Changing a nanobody against ribosomal silencing factor RsfS

Target, bacterial RsfS: MTNLATKNSDNLREIILEGLSDGKASDLKVFEVRDLTTIADYMVIATGTSTRQVKALSQRVSTLVKDAGYLVHGIEGEIGYEWVLVDVGDVLVHIMHPDTRAFYQLERLWESHVGT

Starting nanobody binder, numbered sequentially along the chain: QVQLVETGGGLVQAGGSLRLSCAASGRTALFLPMAWFRQAPGTEREFVALIPPVGNTYYADSVKGRFVISRDNDKNMAYLQMNSLKSEDTAIYYCGAVLPIREDEIGDPDKYSYWGQGTQVTVSS

This is the structural model for those sequences.
Amino acid sequence: MTNLATKNSDNLREIILEGLSDGKASDLKVFEVRDLTTIADYMVIATGTSTRQVKALSQRVSTLVKDAGYLVHGIEGEIGYEWVLVDVGDVLVHIMHPDTRAFYQLERLWESHVGT
Amino acid sequence: QVQLVETGGGLVQAGGSLRLSCAASGRTALFLPMAWFRQAPGTEREFVALIPPVGNTYYADSVKGRFVISRDNDKNMAYLQMNSLKSEDTAIYYCGAVLPIREDEIGDPDKYSYWGQGTQVTVSS
């Protein structure tokens, strides 16, 4: 049974995923992290194929979540746009250039099993 | 938004050891690559080591084999274990952080977004 706080973060997640998909982000991954950290319920990682697309995706996400009534707590990486972190409280959104994503392998923070 | 606080500096005899700590606070601190730099009087801030939240560590040639950088992501802490200390290791040590950092930019202090206030390390002969 989903409580109100969980339903609220699920709705936020869906708004963000739809916005990233509409912006043609690639390699979308969603991690449910509420049991792994206290800072968020979900981490979303997406790829923009250029710094221009990374910027556009970050602006799209920020606008969509603000228009839906959510607070953007902060944005990191707005200088170079190789990796932008949009902090929407219950959802952390990482939008990354492919080279940066491959270098940092950030999704390994949350993976609970050894991959294949 | 991210704050960094260094601790653990002090006076130590040559050949001795010291462990520095950097406490990071802020909602996004978990995701930042963290680095140590040092600065002796009359010199520029010099790269020492970097640890990303996941992946490889990096060291300056002058400290390889003597210093070990580590990280506790649960506590948002980075550590610098300094062994076999020499007089030329005397400096103010600064913790820095950035999102993102390219491998060829690791040694450039101008690329880092956040800095602590520094902690003094003095190695006596």

The structures and binding effects described here, however plausible, are computed predictions rather than measurements.

1. With F31L and P53V, is the binder predicted to hold the target any differently? Yes, it loses hold, so the starting design remains the reference. Binder F31, in CDR1, nestles among target I39, M43, L85, L92, H94, L106, L109 and W110, whereas leucine reaches only M43. In CDR2, V53 gains packing against target L109, which probably cannot make up for emptying that largely hydrophobic pocket.

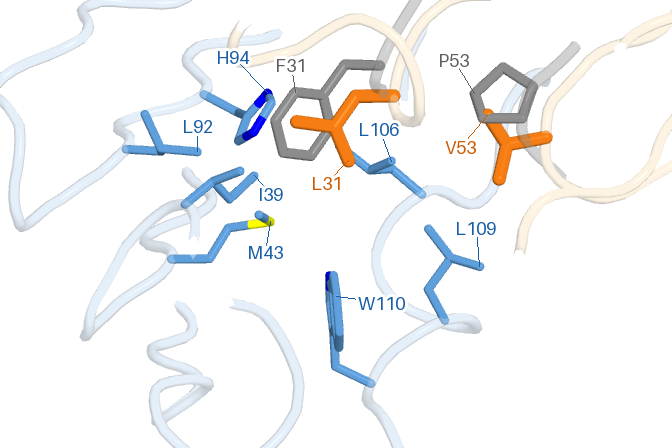
F31L and P53V, old side chains gray and new ones orange, with target residues including I39, M43, L109 and W110 in blue. Each close-up shows one of several predicted models, with close polar atoms joined by dashes; the discussion ignores those that don't recur across predictions.

2. In the model, do P52T and E103P tighten or loosen the complex? They tighten it, and this design becomes the reference. Both positions keep their target partners, Y104 for T52 and F103 for P103. Nearby, binder V54 gains contact with target Q105 and binder N56 hydrogen-bonds to it, while CDR1 sheds some packing. The loops may settle more comfortably, but neither change can be credited alone.

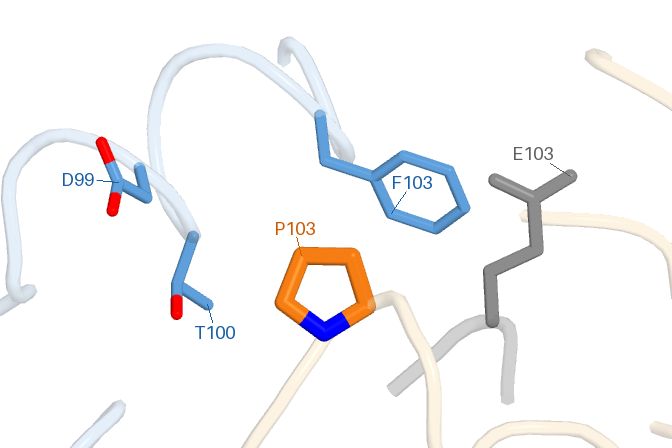
E103P beside target D99, T100 and F103.

3. What do V54D and Y114F do to predicted affinity? They reduce it sharply, and the reference stands. D54 forms a salt bridge with target R108 but gives up valine's packing on target Q105, L106, R108 and L109. In CDR3, F114 lacks the hydroxyl that hydrogen-bonds to target E76. The new charge pair seems poor compensation for these losses.

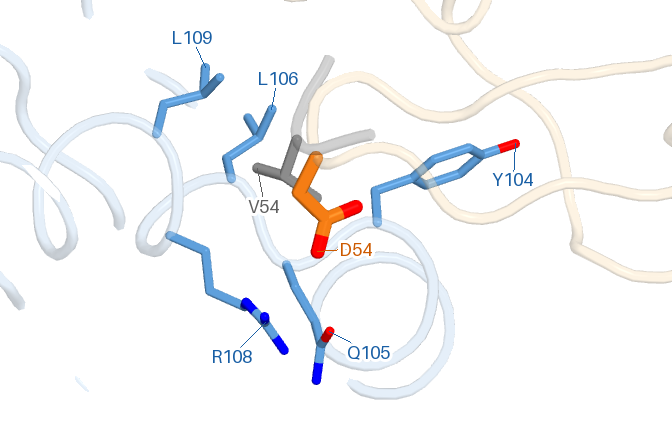
V54D with target Q105, L106, R108 and L109.

4. Are P33R and P53Q expected to favour or disfavour binding? They strongly disfavour it and are dropped. R33 still lies against target W83 and Y104, but Q53 only grazes target L106 and L109, where proline packs. Binder V54 also loses much of its contact, suggesting that the longer polar side chains unseat CDR2.

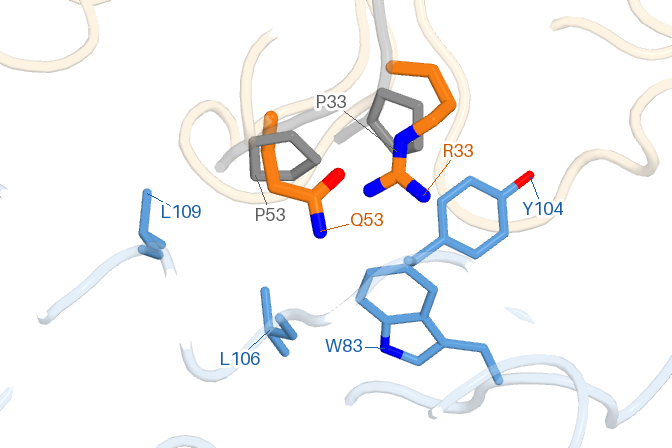
P33R and P53Q near target W83, Y104, L106 and L109.

5. Where does the design with P53R and Y58R land relative to the reference? Below it in the prediction, so neither change stays. The arginines keep the old target partners, L106 and L109 at position 53 and F103 at 58. However, binder F31 loses target L109 and binder V54 loses target R108. Added positive charge may suit these hydrophobic partners poorly.

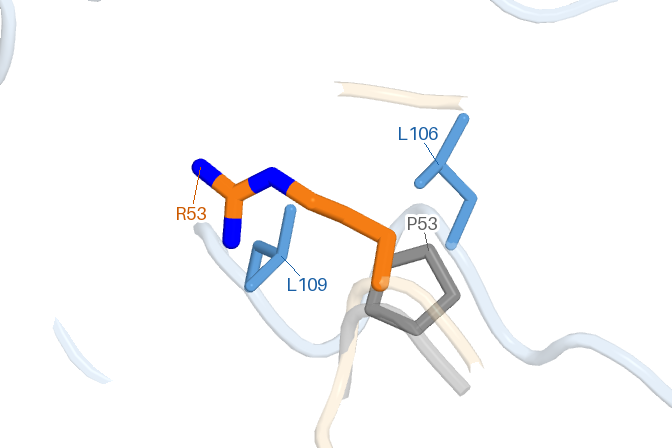
P53R beside target L106 and L109.

6. After P33M and V54T, how well is the binder expected to bind? Less well than the reference, which stays. M33 merely brushes target Y104, whereas proline rests on both W83 and Y104. Of valine's target partners, T54 keeps only L109, and neighbouring binder P53 loses its packing too. Threonine resembles valine in shape, so its polarity may be part of the cost.

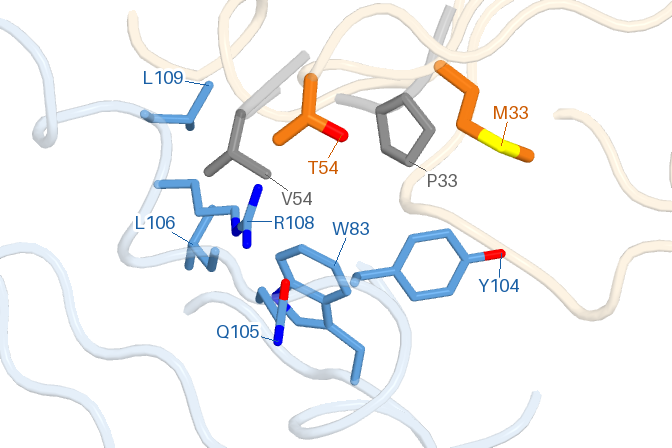
P33M and V54T with target W83, Y104, R108 and L109.

7. If we swap in P33N and P100F, does the modelled hold change? Yes, it improves, and both changes enter the reference. N33 gives up target W83 but adds a hydrogen bond to target Y104. In CDR3, proline 100 meets only target Y104, while phenylalanine also covers target E82, W83 and T100. Binder R102 gains a salt bridge to target E82. Both the broader ring and the new polar contacts could contribute.

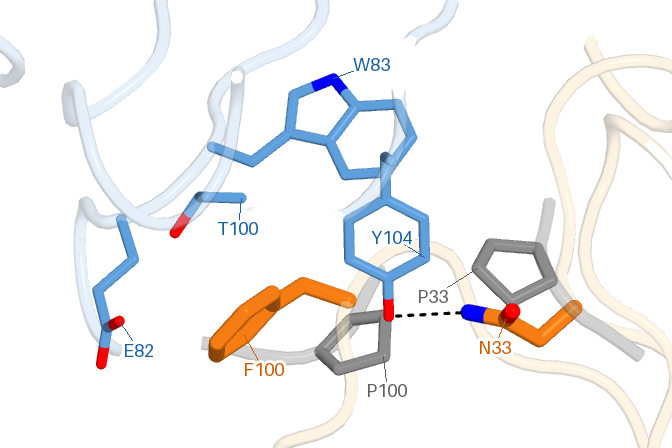
P33N and P100F among target E82, W83, T100 and Y104.

8. Do Y58N and F100Y tighten or loosen the computed complex? They loosen it and are set aside. Binder Y100 keeps the same partners as phenylalanine, and N58 loses only a glancing touch on target F103. Binder P53 slips off target Y104, but the contacts offer no clear explanation.

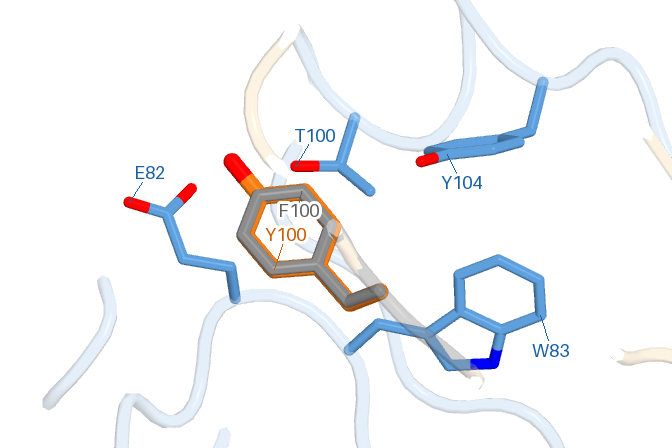
F100Y with target E82, W83, T100 and Y104.

9. What happens to predicted affinity with R27F and T28I? It falls steeply, leaving the reference unchanged. Binder R27 makes a salt bridge to target D87 and hydrogen bonds to the backbone of target I39 and G89. Phenylalanine can do neither and simply rests on target G74, L85 and D87. I28 adds contact with target E76, apparently too little to replace that polar anchor.

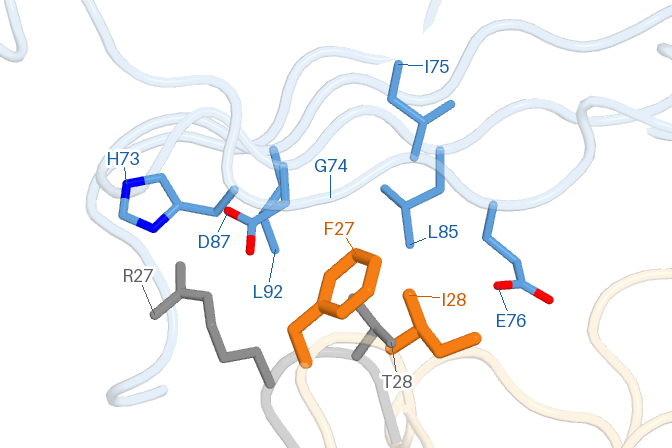
R27F and T28I near target G74, E76, L85 and D87.

10. Do I101L and R102L favour or disfavour binding in the model? They disfavour it heavily, and neither is kept. L101 preserves the hydrogen bond to target Y104, which comes from the binder's backbone. L102 loses the salt bridge to target E82 and finds no lasting contact, making it the likelier cause.

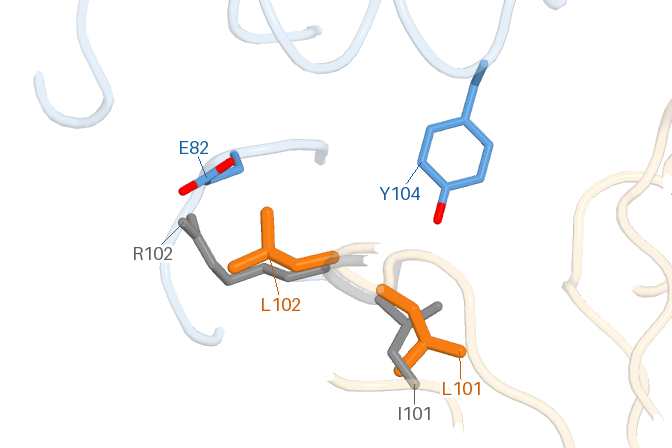
I101L and R102L beside target E82 and Y104.

11. Where does the prediction place L30I with S113R against the reference? Above it, making this the new reference. I30 retains target W110 and also reaches target I39. Serine 113 has no stable partner, whereas the longer, positive arginine forms a salt bridge with target E76. Either the extra hydrophobic packing or the charge pairing could account for the gain.

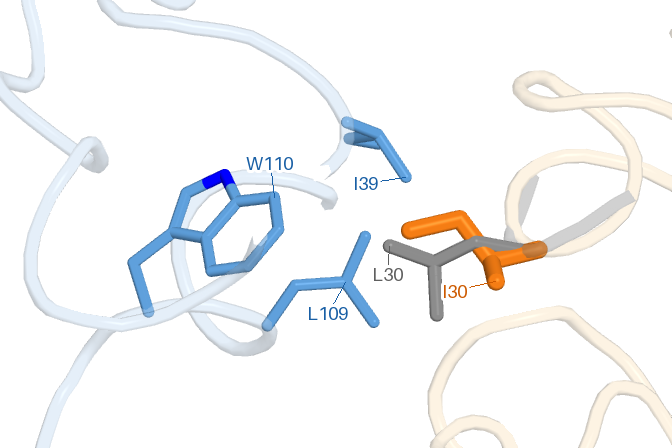
L30I with target I39, L109 and W110.

12. After N33K and P103N, how well is the binder predicted to bind? Probably far less well, so the reference stays. There, binder N33 hydrogen-bonds to target Y104 and binder P103 sits against target F103. The changed binder cannot be placed reliably on the target, so its contacts and the cause of the drop are uncertain.

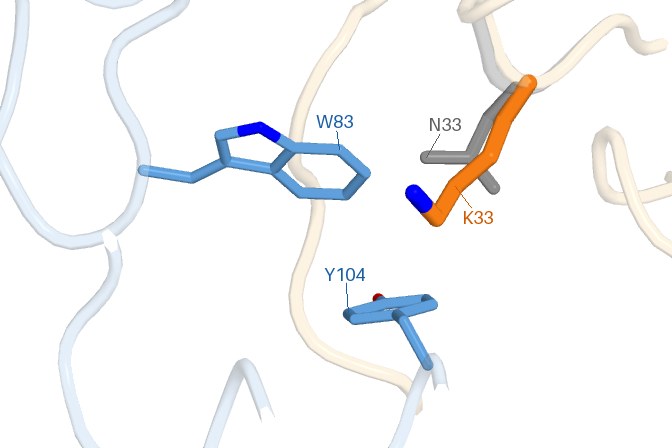
N33K with target W83 and Y104.

13. With R113K and Y114H, does the computed hold differ? Yes, it weakens, and both are discarded. K113 preserves the salt bridge to target E76, but H114 scarcely reaches that glutamate, losing tyrosine's hydrogen bond and packing. Together with design 3, this suggests that the tyrosine hydroxyl matters.

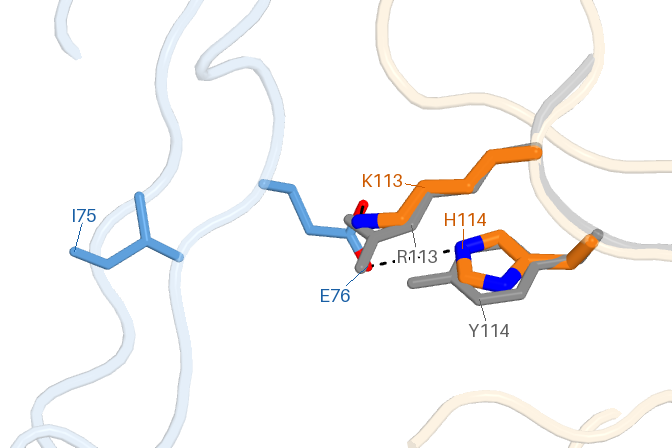
R113K and Y114H beside target I75 and E76.

14. Is the modelled complex tighter or looser with L32F and F100H? Tighter, and the reference takes both changes. Leucine 32 has no consistent contact, while phenylalanine leans on target E76. H100 keeps the packing of the ring it replaces and adds hydrogen bonds to target E82 and Y104. A compact ring with polar nitrogens plausibly suits this partly aromatic, partly polar patch, though F32 may share the credit.

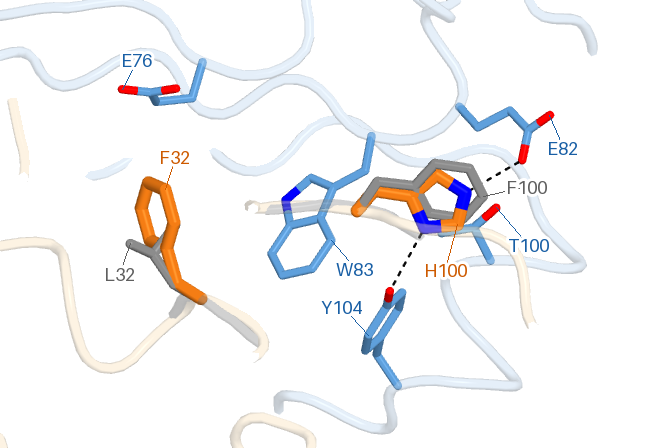
L32F and F100H among target E76, E82, W83, T100 and Y104.

15. What do F31H and R113Y do to expected affinity? They reduce it, and the reference holds. The more polar H31 keeps only target L85 and H94 from phenylalanine's pocket. Y113 trades the salt bridge with target E76 for packing on target I79. Either loss could explain the result.

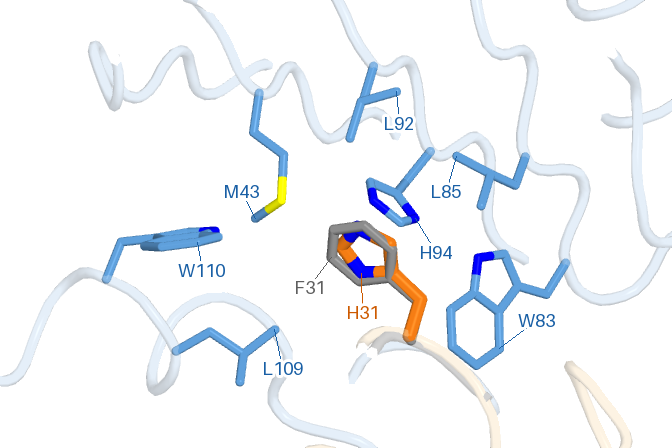
F31H with target M43, L85, L92, H94 and W110.

16. Are F31I and H100T predicted to favour or disfavour binding? They disfavour it greatly and are not carried forward. I31 is hydrophobic yet retains only target L85 and H94, suggesting that the pocket also needs size and shape. Binder T100 touches only target W83 and loses histidine's hydrogen bonds.

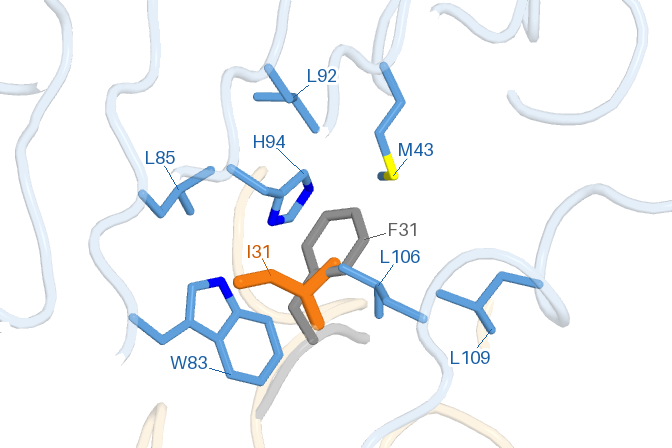
F31I with target M43, W83, L85, H94 and L109.

Design 14 is the best overall and is predicted to bind far better than the start. It carries L30I, L32F, P33N, P52T, P100H, E103P and S113R.

Its sequence: QVQLVETGGGLVQAGGSLRLSCAASGRTAIFFNMAWFRQAPGTEREFVALITPVGNTYYADSVKGRFVISRDNDKNMAYLQMNSLKSEDTAIYYCGAVLHIRPDEIGDPDKYRYWGQGTQVTVSS

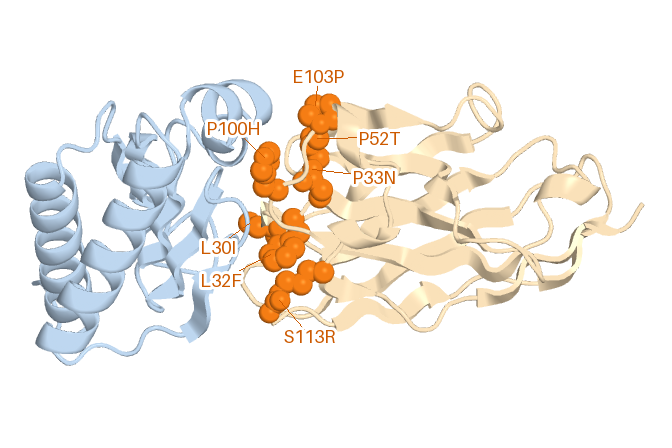
The final complex, with the target pale blue, the binder pale orange and side chains that differ from the start as orange spheres.

What does RsfS want from a binder? Because the changes come in pairs, preferences at single positions are inferences. The predictions favour phenylalanine at binder 31 to fill the hydrophobic pocket, a nonpolar neighbour at 30, and compact nonpolar P53 and V54 against the target's Y104 to L109 stretch. Around target Y104, they favour a small hydrogen-bonding asparagine at binder 33 and a ring at 100, with histidine appearing in the best design.

They also favour matching the target's acidic residues with binder arginines: R27 to D87, R102 to E82 and R113 to E76, with binder Y114 and F32 also engaging E76. They argue against replacing those arginines with uncharged residues, shrinking F31, removing the Y114 hydroxyl, placing long side chains at 33, or making 53 and 54 polar or charged.